# Fitting a nanobody to a DUF3862 domain

How does a nanobody grip a surface that is part grease and part polar? This site on a DUF3862 domain-containing protein from Paenibacillus consists mostly of strands, where small side chains (A50, A79, A89) and an aromatic F91 lie among amides and charges. A binder has to cover the nonpolar patches without stranding the polar groups beside them.

The target sequence: MVAERHLPRKQAHRPKKQATITKEEFNKIENGQTYEEVAKIIGGPGELVAEAGTKGEKSHTVGYMYKGEGSPGANANFAFQDGKLVTKAQFGLK

The starting nanobody: QVKLEESGGGLVQAGRSLRLSCAASEHLSSFNQMGWFRQAPGKERESVAVIFMIGGFTSYADSVKGRFTISRDNAKKTLYLQMNSLKPEDTAVYYCAAGLKGRDDFDSWGQGTQVTVSS

Predicted structure:
Amino acid sequence: MVAERHLPRKQAHRPKKQATITKEEFNKIENGQTYEEVAKIIGGPGELVAEAGTKGEKSHTVGYMYKGEGSPGANANFAFQDGKLVTKAQFGLK
Amino acid sequence: QVKLEESGGGLVQAGRSLRLSCAASEHLSSFNQMGWFRQAPGKERESVAVIFMIGGFTSYADSVKGRFTISRDNAKKTLYLQMNSLKPEDTAVYYCAAGLKGRDDFDSWGQGTQVTVSS
């Protein structure tokens, strides 16, 4: 019965989480992108640090943080509204 | 020119609390983000807490989560850092910083306020 899901197969399976972001990756990220697009650029999920409103509505707002490469405490923060990036900020990325 | 002025630092015993204030010369709606940073002797400046003005979203360094709270009072143009359960490792000069709308970095900095936590 194991045969039904050929070992998740494949592919880059579940690596450890906690992607870190570089300055180069940060600069590629643009307002209007979805969280999924942003996470693909960085190479993994961020930490959800805030959420307000109801998913699917225009007021829905979420904030994600990524730890960054660079200075101590280097980080980036991304705010999405209605599923689209509306602002980004960083400290100390290299 | 944006001006940021920190206050509320001082000498306190470990386990106690302090509240830092940062008075801004502009309405806080002028900024994309604000934050608190600290620099201990011999170390690089590090991020402590950040708040986005849109939505009020906050993020914290791991070393301070659960103990420190960043907040703001728009009417007073003031950013706060409530520091609870202080440890000697929190000893540093604390800086308030802000970035204007349209920017993605912190381009304005205060002069700093000393916090010293004794055992």

Residues are numbered sequentially along each chain, not by an antibody scheme. Every structure here, and every gain, loss or tie, is a computed estimate rather than a measurement. Each candidate is built from the incumbent, the best design so far, and compared with it. Swaps always name binder residues.

1. What does N32S/I54V/D104T do? It is expected to hurt. In CDR1, N32 hydrogen-bonds to the target's T87 and K88 backbone, while serine only grazes T87. CDR2's V54 picks up target A79, and CDR3's T104 keeps the aspartate's contacts. The lost bonds are a plausible cause, though no swap is isolated.

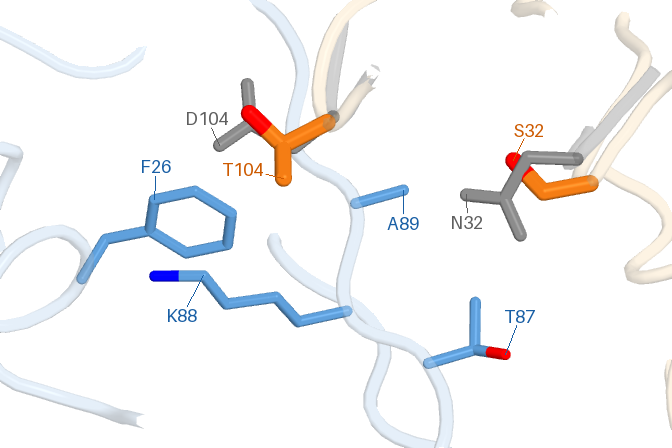
D104T and N32S near target F26, T87 and K88, with old side chains gray, new ones orange and target residues blue. In every panel, a dashed line is a polar contact in that particular model; the description keeps to bonds found in a majority of the models.

2. How does G99K fare in CDR3? The predicted loss is large. G99 has no steady target contact, and with lysine the complex cannot be modelled reliably. The loop may need glycine's small size or backbone freedom.

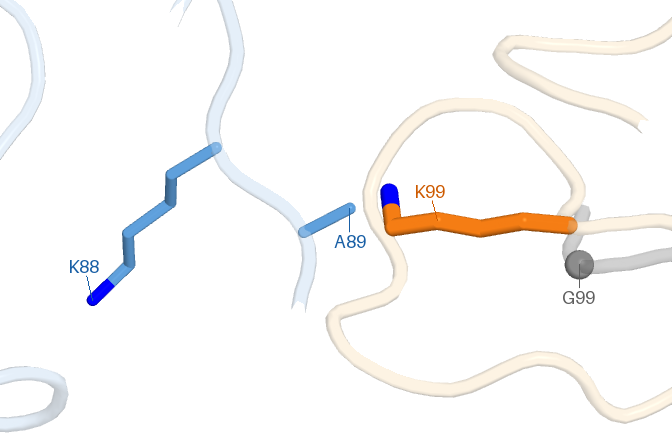
G99K with target K88 and A89.

3. What about N32K/R103K/F106L? This is expected to be a weaker binder. K32 keeps the bond to the target's K88 backbone but drops the one to T87. In CDR3, K103 loses arginine's faint touch on K88, while L106 still meets F91. Hydrogen bonds to target N75 and N77 also vanish, so blame is hard to assign.

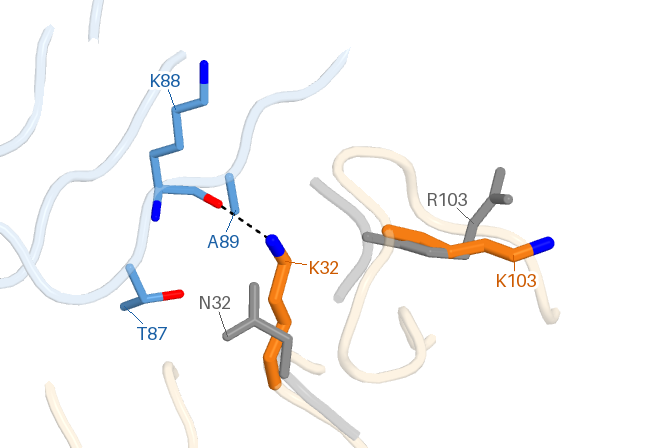
N32K and R103K with target T87, K88 and A89.

4. What happens with F57Y in CDR2? It is predicted to be damaging. F57 lies across target A50, T61, V62, G63 and A79. Tyrosine shifts toward V49 and N77, and the binder's S47 and S59 lose their hydrogen bonds to N75 and N77. The added hydroxyl may suit this largely nonpolar patch poorly.

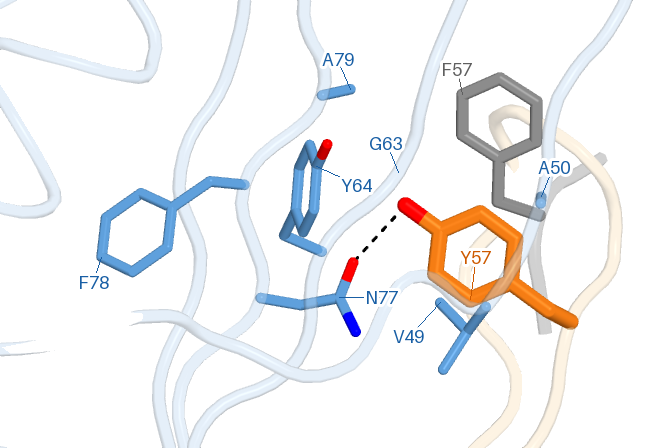
F57Y with target V49, A50, G63 and N77.

5. How does S59G compare? It brings a predicted loss. CDR2's S59 rests against target M65 and hydrogen-bonds to N77. Glycine has no hydroxyl to offer and scarcely reaches M65, which probably explains the drop.

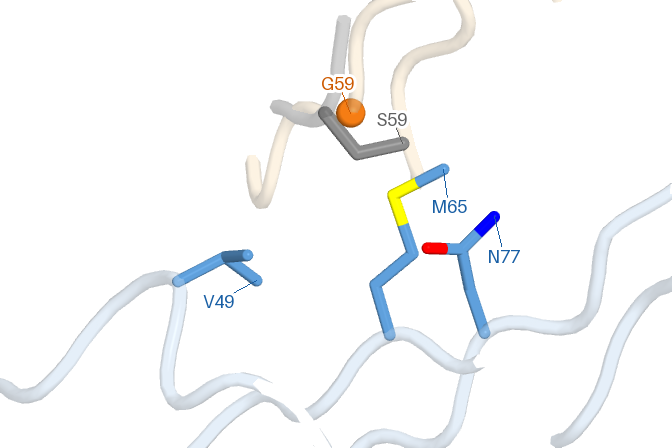
S59G with target M65 and N77.

6. And S59D? Aspartate is also expected to hurt. It keeps the contact with target M65 but not the bond to N77, and the salt bridge from binder K65 to target E47 disappears. A new negative charge near E47 may be unwelcome.

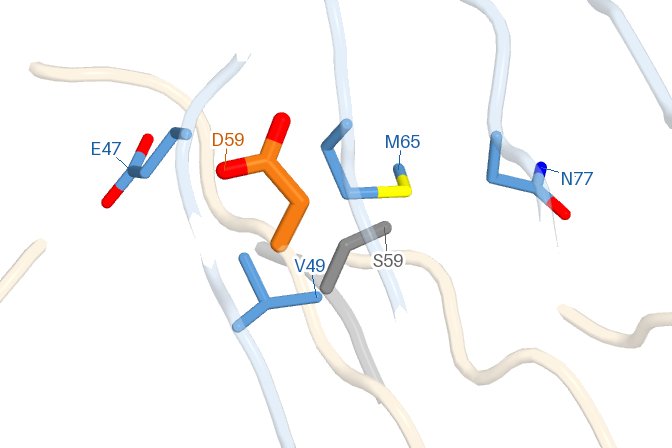
S59D with target E47, M65 and N77.

7. What comes of R103G? A weaker binder is expected. R103 only brushes target K88, glycine makes no steady contact, and binder D105 gains a hydrogen bond to Q90. These contacts do not explain the loss; a floppier CDR3 is one possibility.

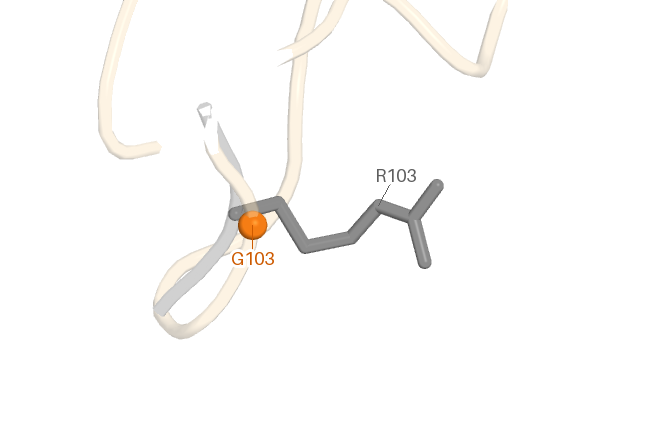
R103G, with no target residue close enough to draw.

8. Where does F57G lead? It is predicted to be advantageous and becomes the incumbent. Glycine gives up the ring's broad contact, only skimming target V49 and A50, and the links to N75, N77 and E47 go too. However, binder I54 now reaches A79 and V86, and Q33 bonds to the target's Q90 backbone. Removing the ring perhaps lets the binder settle differently.

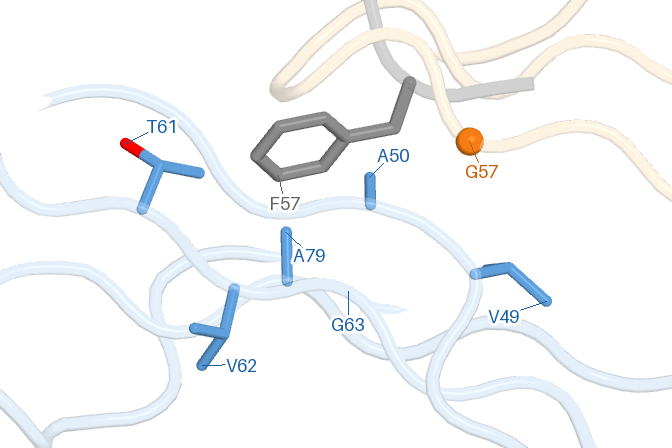
F57G with target V49, A50, G63 and A79.

9. What is the effect of F52M/G57F/D105E? The trio is expected to help, and it is carried forward. In CDR2, M52 covers target N77, K88 and A89, a smaller footprint than F52 had, while the restored F57 spans V49, A50, G63 and A79. In CDR3, D105 hardly reached Q90, but the longer E105 forms a salt bridge with target K23. The links to N75, N77 and E47 return, and Q33's backbone bond goes. No single swap can claim the credit.

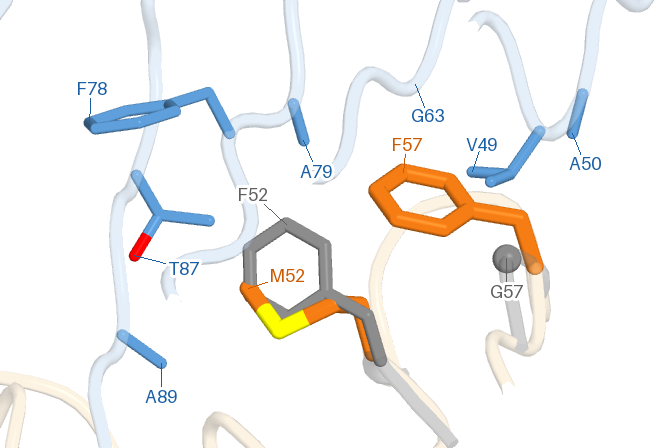
F52M and G57F with target A50, G63, A79 and A89.

10. What follows from F57Y/S59A/E105R? This is expected to be a much weaker binder. No dependable pose emerges, so any explanation is chemical inference. Alanine cannot make serine's bond to target N77, arginine puts a positive charge where glutamate paired with K23, and tyrosine has already fared poorly.

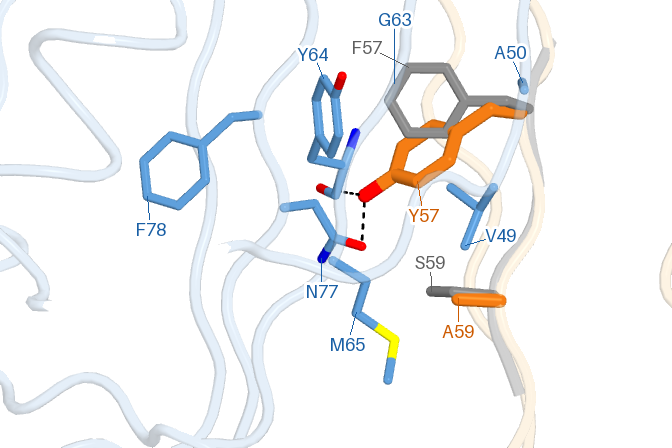
F57Y and S59A with target A50, M65 and N77.

11. What does F57Y do alone on this incumbent? Again there is a predicted loss. Tyrosine retains target A50, G63 and A79 but lets go of V49. That small change explains little, though the cost of burying a hydroxyl would fit both solo tests.

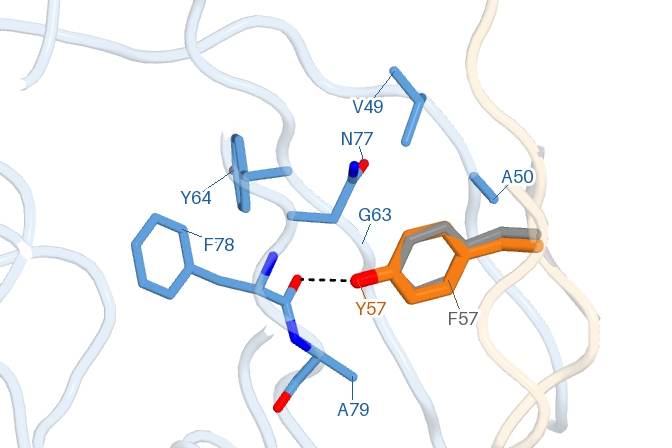
F57Y with target V49, A50, G63 and A79.

12. How about S59R? It is predicted to be very damaging. Arginine still touches target M65 but lacks the bond to N77. The binder also loses the bond from S47 to N75, and its packing against T87 and A89 loosens. The long, charged side chain probably crowds a spot that serine fits.

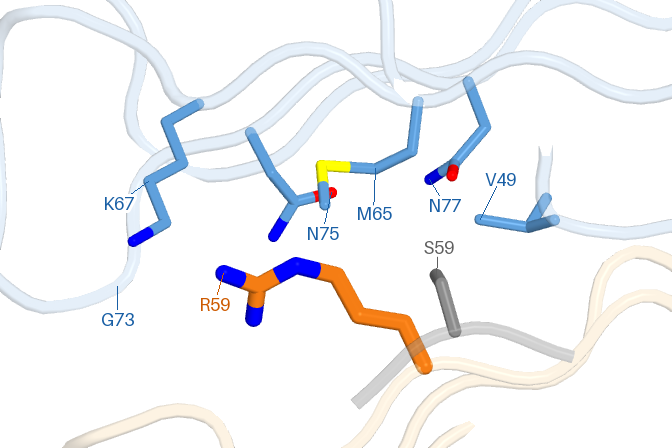
S59R with target M65, K67, N75 and N77.

13. What does M52Q change? It is expected to hurt badly. Glutamine leaves target K88 and A89, touches T87 and hydrogen-bonds to N77, while binder S59 loses its own bond to N77. The amide seems to trade one hydrogen bond for another while giving up nonpolar contact.

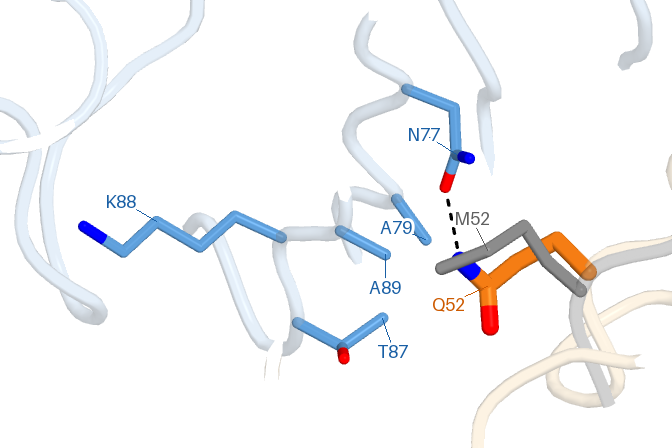
M52Q with target N77, T87, K88 and A89.

14. How does Q33A play out in CDR1? It gives a predicted gain and takes over as the incumbent. Q33 sat against target A89, which alanine only just reaches. No new contact accounts for the gain, but it may help to remove a polar amide from beside a methyl group.

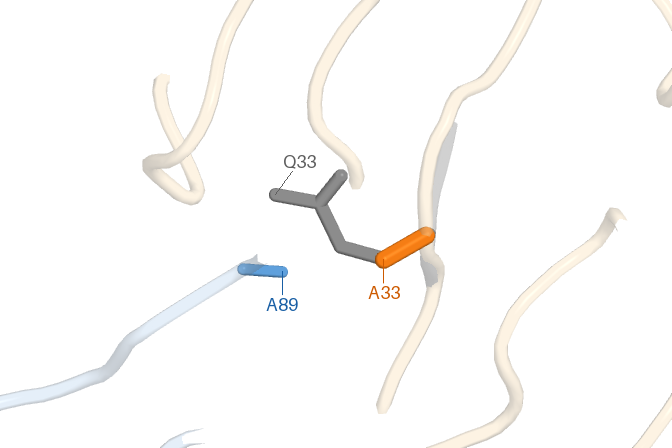
Q33A with target A89.

15. What happens with M52I? Isoleucine is expected to make a weaker binder. In the incumbent, methionine stretches across target N77, T87, K88 and A89, whereas isoleucine holds only N77. Being nonpolar is apparently not enough, since the shorter, branched side chain lacks the reach.

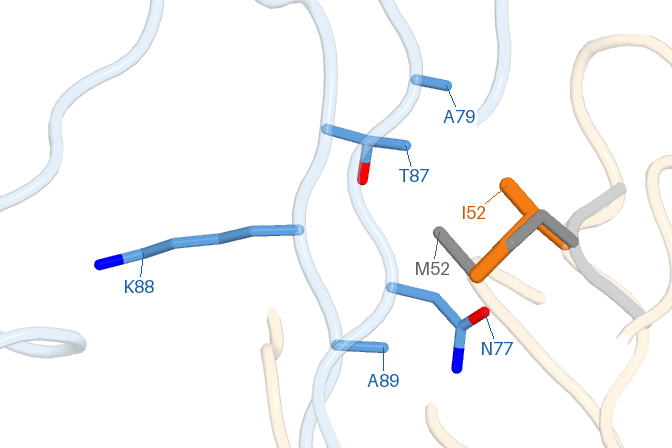
M52I with target N77, T87, K88 and A89.

16. And M52L/L100G/R103G together? The result is a large predicted loss. L52 keeps target N77 and T87 but exchanges K88 and A89 for F78 and A79. Contacts at 100 and 103 remain negligible, though binder D104 slips off K88. The new glycines may loosen CDR3, and R103G was unfavorable alone, so leucine's share is unclear.

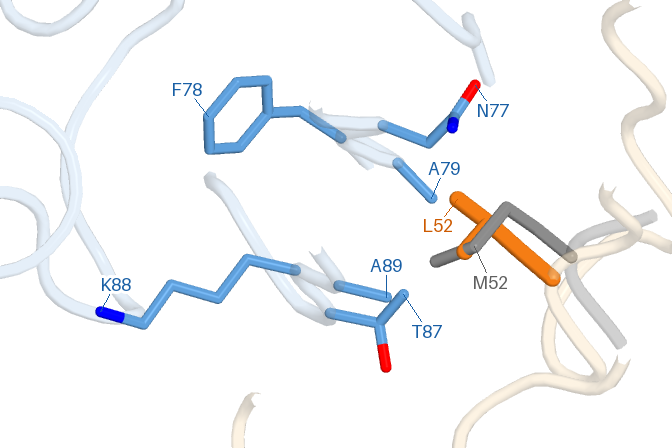
M52L with target N77, F78, A79 and T87.

17. What does R103D do? The charge reversal is predicted to be tolerated, with no clear change, so the incumbent stays. Like arginine, aspartate only grazes target K88. This suggests that the earlier glycine result reflected loop flexibility more than lost charge.

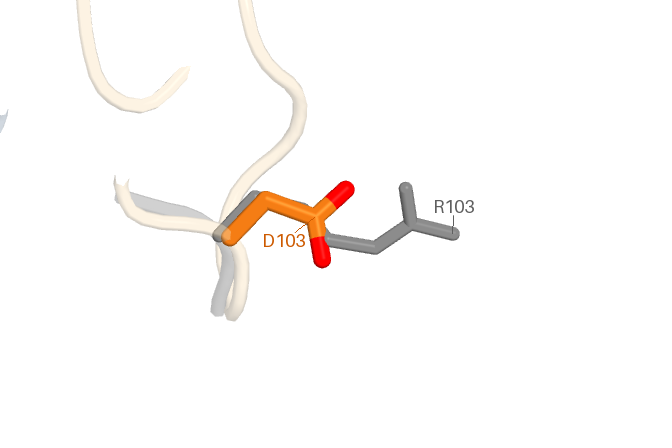
R103D, with no target residue near enough to show.

18. How does D104S fare? It is expected to bind about as well as the incumbent, which remains in place. Serine preserves the contacts with target F26 and K88 and the backbone-to-backbone hydrogen bond with Q90, while binder E105 adds a bond to Q90. A main-chain interaction would have little need of the carboxylate.

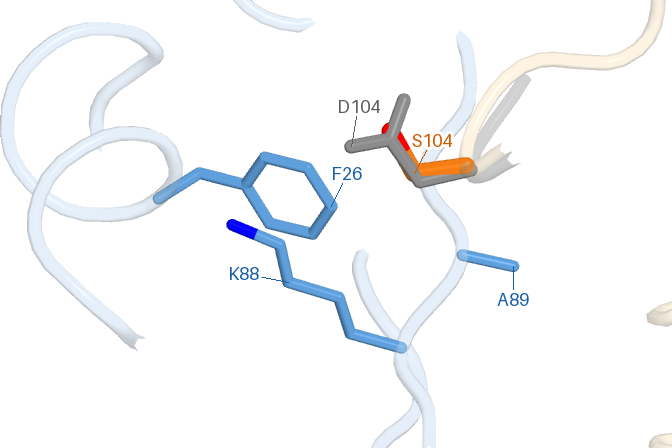
D104S with target F26, K88 and A89.

The best design overall is candidate 14, which differs from the start by Q33A/F52M/D105E. It is expected to be a much stronger binder, and its interface is modelled with confidence.

Its sequence: QVKLEESGGGLVQAGRSLRLSCAASEHLSSFNAMGWFRQAPGKERESVAVIMMIGGFTSYADSVKGRFTISRDNAKKTLYLQMNSLKPEDTAVYYCAAGLKGRDEFDSWGQGTQVTVSS

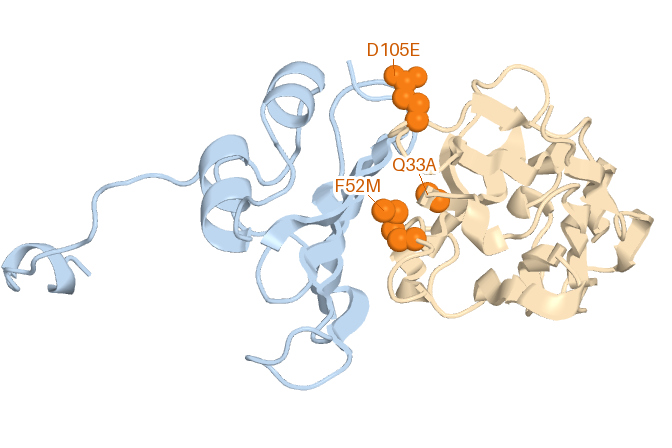
The final complex, with the target pale blue, the binder pale orange and side chains that differ from the start as orange spheres.

So what does this target want? The predictions favor a long, flexible, nonpolar side chain at binder position 52, with methionine ahead of glutamine and isoleucine. They prefer alanine to glutamine at 33, and a small hydroxyl at 59 to bond with target N77. At 57, phenylalanine covers the patch around target A50 and A79 better than tyrosine, although glycine beat it in the starting design.

Other favored features were never isolated. Binder N32 bonds to target T87 and K88, and E105 pairs with K23. The binder's F37, S47, F106 and W109 gather around target F91, while its framework residues D62 and K65 form salt bridges with target K67 and E47.

Binder positions 103 and 104 appear permissive about charge. The predictions argue against lysine at 99, glycine at 103, a polar amide at 52, tyrosine at 57, and glycine or a charged side chain at 59.